The target is a phospholipase from Actinomycetota, possibly just one domain of it.

Target sequence: MRRLAASIFAITLLAHLPATRVIATSSITDHSATTPTSASRAVVDGLVFATPLNQFRAARSRAKRTHRWLITTTDGCSAPLVGSSGQSFNFRVACERHDLAYANYSALSRLSLGVDWNPELRAAVDNQFQRDLQESCIRRRHSERLRCDAWTVVFFHAVRIAAGP

Starting nanobody, numbered sequentially along the chain: QVQLQESGGGLVQAGGSLRLSCAASGTNISLSALGWYRQAPGKERELVASINTFRNTNYADSVKGRFTISRDNAKNTVYLQMNSLKPEDTAVYYCAVVEPGLGARPGIGEYWGQGTQVTVSS

The two are predicted to dock like this:
Amino acid sequence: MRRLAASIFAITLLAHLPATRVIATSSITDHSATTPTSASRAVVDGLVFATPLNQFRAARSRAKRTHRWLITTTDGCSAPLVGSSGQSFNFRVACERHDLAYANYSALSRLSLGVDWNPELRAAVDNQFQRDLQESCIRRRHSERLRCDAWTVVFFHAVRIAAGP
Amino acid sequence: QVQLQESGGGLVQAGGSLRLSCAASGTNISLSALGWYRQAPGKERELVASINTFRNTNYADSVKGRFTISRDNAKNTVYLQMNSLKPEDTAVYYCAVVEPGLGARPGIGEYWGQGTQVTVSS
């Protein structure tokens, strides 16, 4: 059974940051780029909730360049047997955003940086995913539209089954 | 065996209203994507309105603001409320139900009603 990238393993990268050593040498401008702060939630909120889906990949790349702490690794959410895309749907970008939200909110929460990764925030993230799935279907041909819509429920339920708060 | 029974079509004057119903049997629509298509003589079948499991809707530009799709999962029924009807809305209207997952493939979990005629006179 495939697992969503909501797993905790990405967080060990942040736990190994030598923040104290970086601050001591040349880090006045560089330190905030490699280490998250209490202001980091706003960056994640912007990417997850305020960025149009069709602009997400570009916004993620820009944010990663200036916020090196941002976790952008993704294994994509996948339906059994079909992955994140098929004949009538392509949910790859929606899945990438969802993975980014889970990874970064859980990391910021563990670091006590102004995020409580709890069922309410998870529901907000999952509701955004639901909207992203619909957006991915809205421009498909008439013959594919209902099939695309029918697949959205599979992907949404898959993230609801995945581990999380 | 899945059956979709449309009803509520008929003859109506321009500016009038009709409510189409599609009652499903042999499948539970609660997790299905639902839609109404129409086909006028000599034209290709077009998607008029769709509603997904989460009740997100989409409409053809020609019917936005005039037509409303809805679902009643308890009655296993999908509806199309058609207001401010125009002669251009004259067509056979078909409901469609597509089951989620592997059933969301042509010929497997995609079902169509027999169609109901809507005729809008001027």

All structures and binding effects here are computed rather than measured, and they may be mistaken.

## F54V

We begin in the nanobody's CDR2, where F54 lies against target residues Q130, V153 and F156. With valine there, predicted binding is greatly reduced, and the mutant has no reliable pose. A small branched side chain probably cannot cover the helical surface that the ring spans. The starting design remains our baseline.

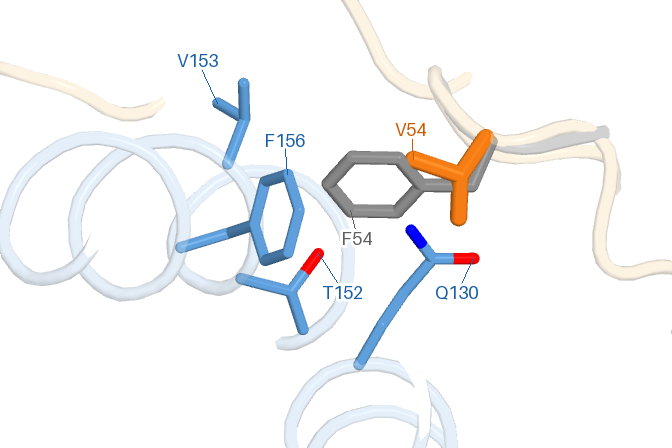
F54V beside target Q130, T152, V153 and F156, with the old side chain gray, the new one orange and target residues blue. In every panel, a dashed line is a polar contact in that particular model; a bond that most other predictions lack is treated as absent in the text.

## P100F/L102Q

In CDR3, P100 rests on target V153, while L102 only grazes target W151. The modelled interaction gets much weaker, and the complex cannot be placed with confidence. Replacing a compact, rigid proline with a bulky ring may disrupt the loop, though the polar glutamine could also be responsible.

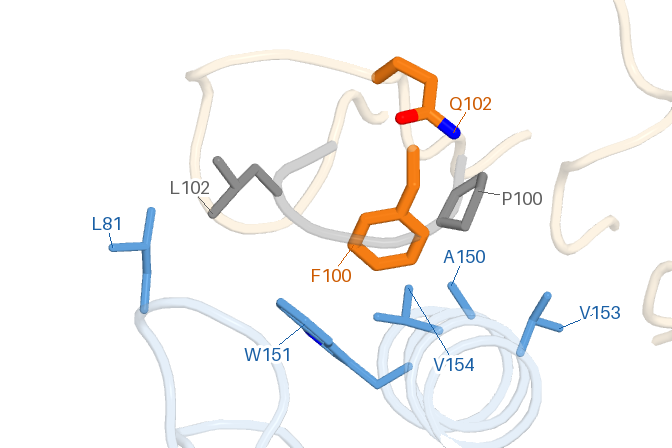
P100F/L102Q with target L81, A150, W151, V153 and V154.

## G101M

G101, between those two positions, brushes target A150, W151 and V154. Predicted binding falls sharply. Methionine makes only marginal contact with target W151, although neighboring P100 gains packing on target A150 and V154. The contacts do not explain the loss; perhaps the loop needs glycine's backbone freedom.

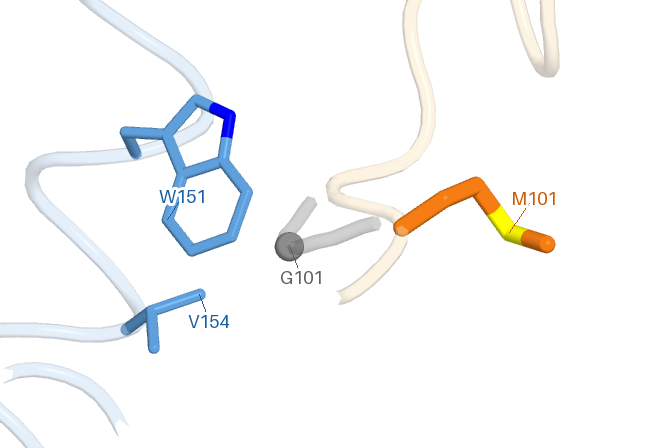
G101M near target W151 and V154.

## R105G

Further along CDR3, R105 has only a glancing contact with target R147. This time the modelled interaction gets stronger, and R105G enters the baseline.

The glycine itself barely reaches target L81. Elsewhere, binder N52 and F54 engage target Q134 and binder N58 packs on target R145, while A33 and N56 lose some packing. Removing a positive charge near a target arginine may relieve repulsion, or glycine may help the loop settle.

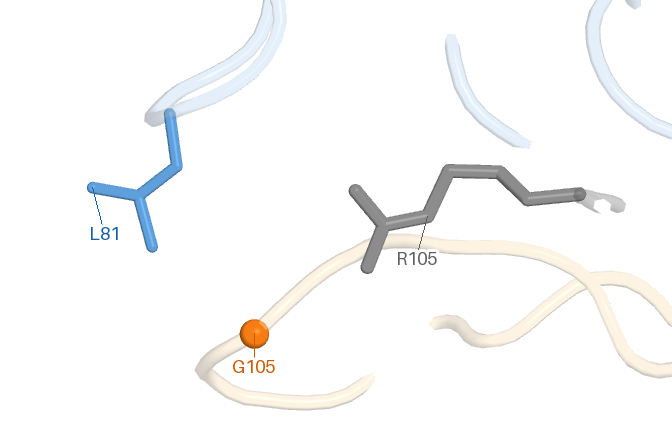
R105G near target L81, with the old binder laid onto the new pose.

## L34N/G107A

L34 in CDR1 hardly touches target L146, and G107 in CDR3 skims target W151 and V154. For this pair, predicted binding is greatly reduced. Alanine does pack on target W151, but binder L102 loses target V153. Position 34 usually faces a nanobody's core, where asparagine would fit poorly; alternatively, alanine may strain the loop.

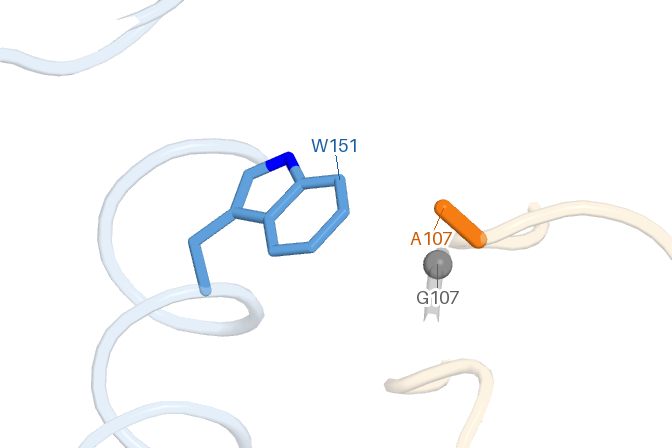
G107A beside target W151.

## N56T/L102M

N56 in CDR2 hydrogen-bonds to target Q134, and L102 now lies against target V153, V154 and H157. Predicted binding is essentially unchanged, so the baseline stays. Both replacements keep those contacts, though binder N58 loses its packing on target R145. Each preserves the original chemistry, polar at 56 and hydrophobic at 102, which probably explains the tolerance.

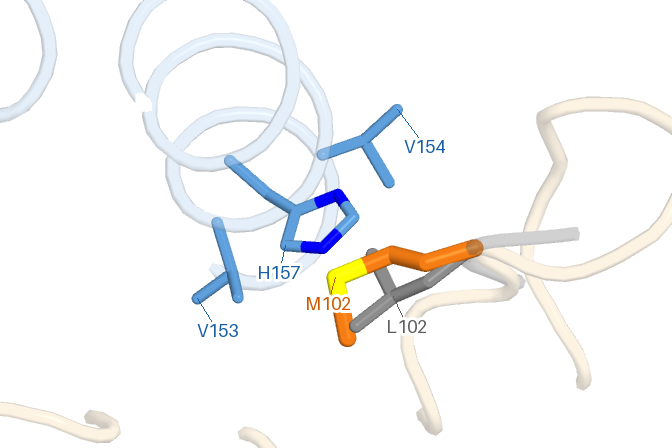
L102M with target V153, V154 and H157.

## N58D

In CDR2, N58 packs against target R145. With aspartate, the modelled interaction stays about the same, and the mutant is set aside. A salt bridge to that arginine forms, while binder Y37 loses its packing on target L146. The bridge may only just repay that loss and the cost of stripping water from the charges.

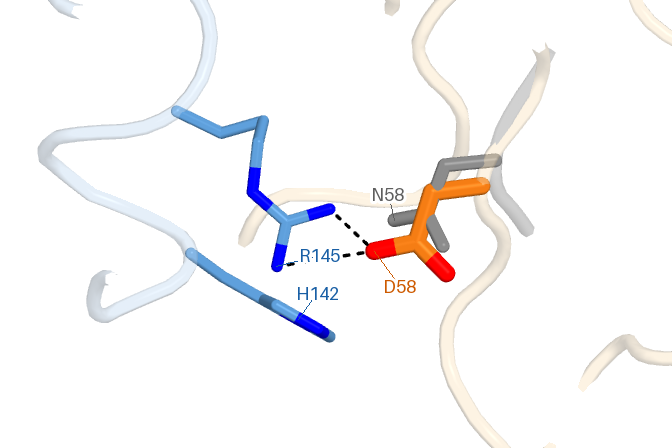
N58D beside target H142 and R145.

## F54Y/N58D

Now the same aspartate comes with a tyrosine. In the baseline, F54 contacts target Q130, Q134 and V153, and N58 contacts target R145. Predicted binding is improved, and we carry both substitutions forward.

Y54 stays against the two glutamines and trades packing on target V153 for a hydrogen bond to target T152. D58 makes its salt bridge and also hydrogen-bonds to target H142, while binder A33, Y37 and N52 lose contacts. Since N58D alone was neutral, tyrosine probably makes the difference, alone or in concert with it. A ring with a hydroxyl seems suited to this partly polar patch.

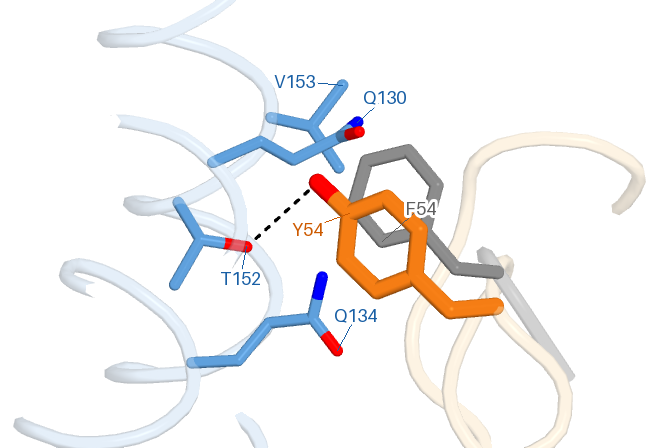
F54Y among target Q130, Q134, T152 and V153.

## A33V/Y54N

A33 in CDR1 touches target L146, while Y54 packs on target Q130 and Q134 and bonds to T152. The modelled interaction gets weaker. Valine extends to target D149 and A150, but asparagine scarcely reaches the glutamines, and binder N56 and D58 lose hydrogen bonds. Losing the ring is the likelier cause, although valine is not tested alone.

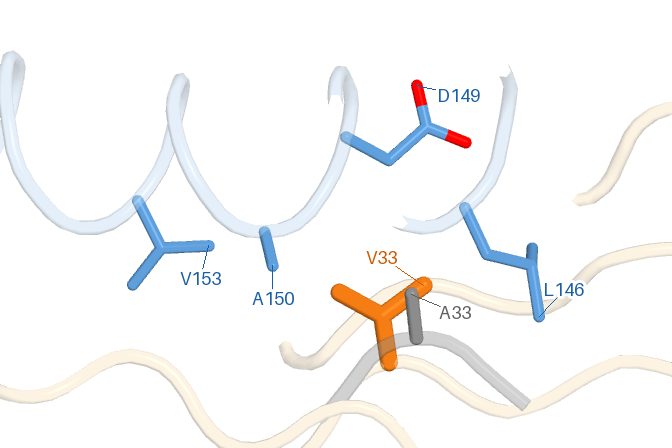
A33V with target L146, D149, A150 and V153.

## L34F/G101V

Both old residues are peripheral: L34 grazes target L146, and G101 grazes target V154. Here predicted binding is reduced. Neither larger side chain adds real contact, and binder L102 loses target V153 as V98 gains target R147. This fits a preference for glycine at 101, but phenylalanine could also crowd the nanobody's core.

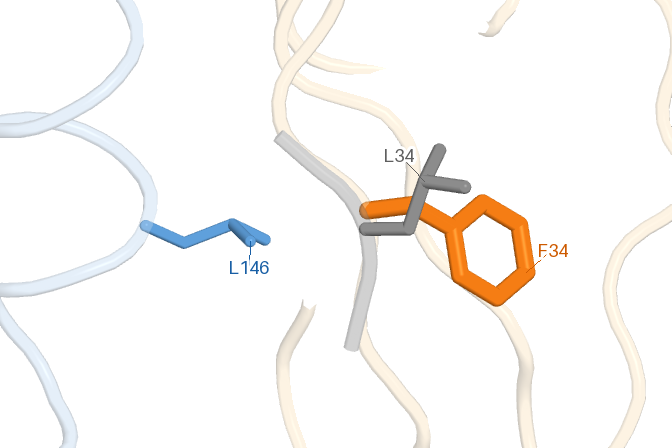
L34F near target L146.

## N52S/G109T

N52 in CDR2 sits against target D149, whereas G109 in CDR3 has no consistent target contact. The modelled interaction gets stronger, making this mutant the baseline.

Serine keeps the contact, and threonine still has no steady partner. Binder A33 gains target D149 and A150, and the backbone of binder L47 bonds to target H142. Meanwhile, Y54 loses its bond to target T152, and L102 loses target V154. The smaller serine may let the helix seat better, or threonine may steady CDR3; we cannot separate the two.

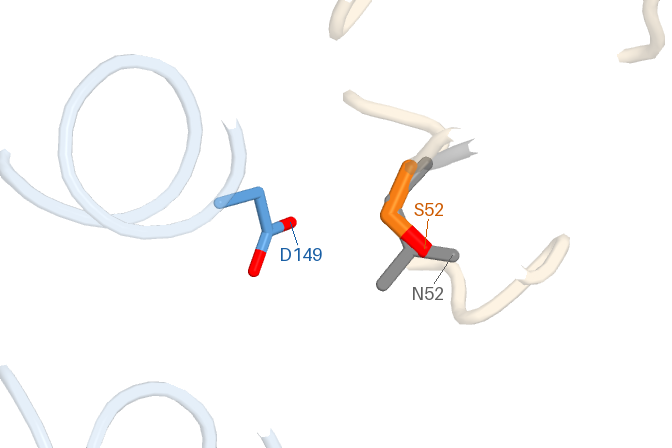
N52S beside target D149.

## L34F/G35V

Back in CDR1, L34 and G35 each make only faint contact with target L146. A large drop in predicted binding follows. Valine now packs on that leucine, but binder Y37 no longer does, and A33 loses target D149 and A150. Despite gains by binder T53, Y54 and L102, the added bulk may displace the target helix.

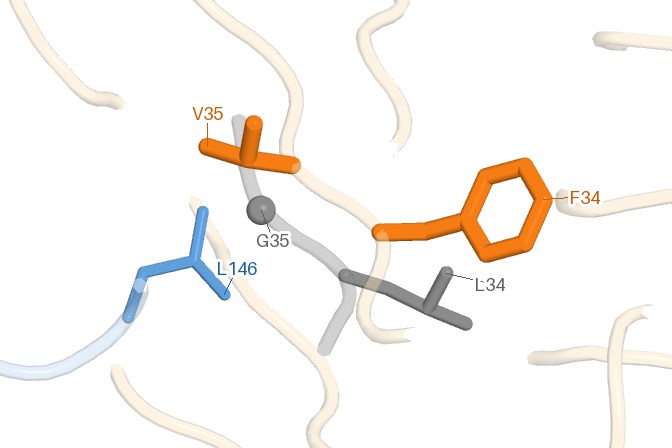
L34F/G35V next to target L146.

## L31W/Y59R

L31 in CDR1 barely meets target V153, and Y59 in CDR2 barely meets target H142. Predicted binding is reduced. The replacements remain just as marginal, while binder L47 loses its backbone bond to target H142, and both L47 and S50 lose target L146. The effect looks indirect, perhaps aided by repulsion between the new arginine and this arginine-rich stretch of the target.

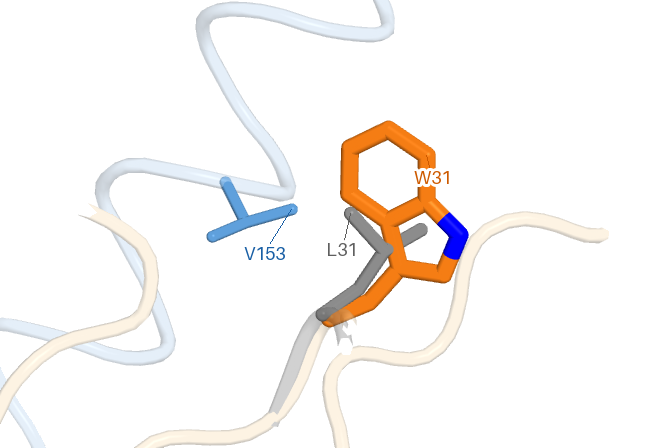
L31W near target V153.

## T53L/P100W

T53 in CDR2 only brushes target V153, on which P100 packs. The modelled interaction becomes far weaker, with no trustworthy pose. Both mutants with an aromatic residue at 100 behave this way, suggesting limited room or a need for proline, though each carries a second substitution.

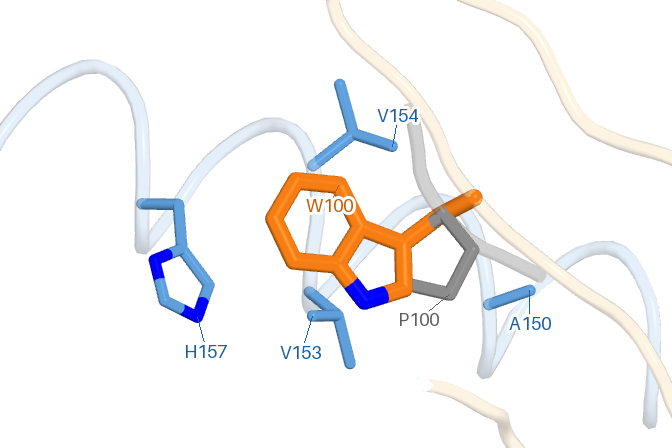
P100W with target A150, V153, V154 and H157.

## Y54I

In this baseline, Y54 hydrogen-bonds to target Q130 and packs on both Q130 and Q134. Isoleucine leaves predicted binding reduced. It keeps the packing but cannot make the side-chain hydrogen bond. Binder S52 and T53 gain contacts, while A33 loses target L146 and L102 loses its backbone bond to target H157. Taken with valine and asparagine, this suggests that position 54 prefers a broad aromatic face.

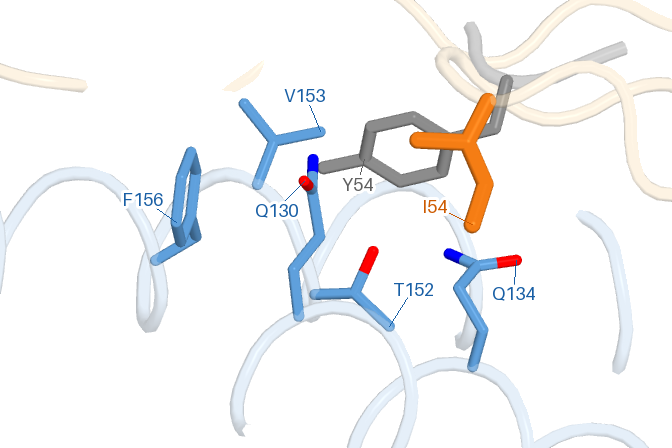
Y54I among target Q130, Q134, T152, V153 and F156.

## S50Y/E110L

S50 in CDR2 touches target L146, and E110 in CDR3 forms a salt bridge with target R147. Predicted binding is greatly reduced. Tyrosine packs on target R145 and L146, but leucine hardly reaches target R147, and binder L47 and A60 lose their backbone bonds to target H142. The missing charge pair and crowding by tyrosine are both plausible causes.

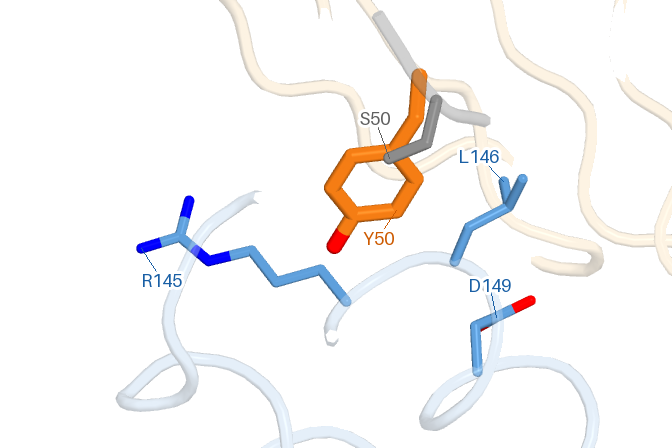
S50Y beside target R145, L146 and D149.

## What the target wants

The best design carries N52S/F54Y/N58D/R105G/G109T. It has a confidently modelled interface, and its predicted binding is greatly improved over the start.

Final sequence: QVQLQESGGGLVQAGGSLRLSCAASGTNISLSALGWYRQAPGKERELVASISTYRNTDYADSVKGRFTISRDNAKNTVYLQMNSLKPEDTAVYYCAVVEPGLGAGPGITEYWGQGTQVTVSS

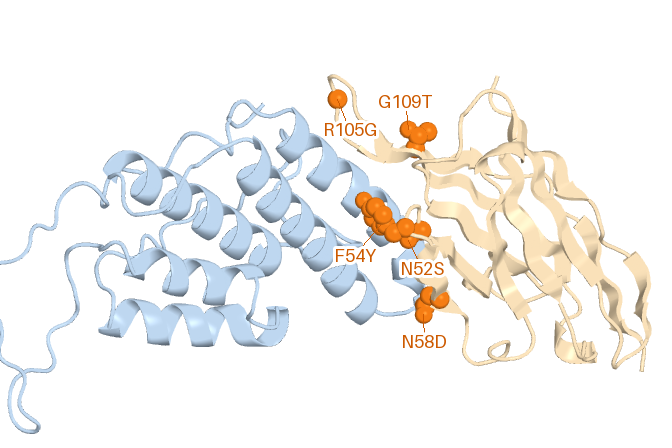
The final complex, with the target pale blue, the binder pale orange and side chains that differ from the start as orange spheres.

The predictions favor a close fit along the target's helical surface. Binder A33, Y37, L47, S50 and V98 surround target L146, with small S52 beside target D149. In CDR3, P100 and a hydrophobic residue at 102 cover target V153, while I108 lies on target R147, A150 and W151.

Around that center, they favor an aromatic at binder position 54, preferably tyrosine, against target Q130 and Q134, and a small hydrogen-bonding side chain at 56. Acidic D58 and E110 complement target R145 and R147, although the aspartate gives no predicted gain alone. The backbones of binder L47 and A60 hold target H142, and glycine is preferred to arginine at 105.

The predictions argue against losing the ring at 54 or the glycine at 101. With less certainty, because these substitutions come in pairs, they also disfavor replacing L34 or E110 and adding bulk at 35, 50 or 100. Several such mutants make new contacts yet have weaker predicted binding, so judge each contact together with what it displaces.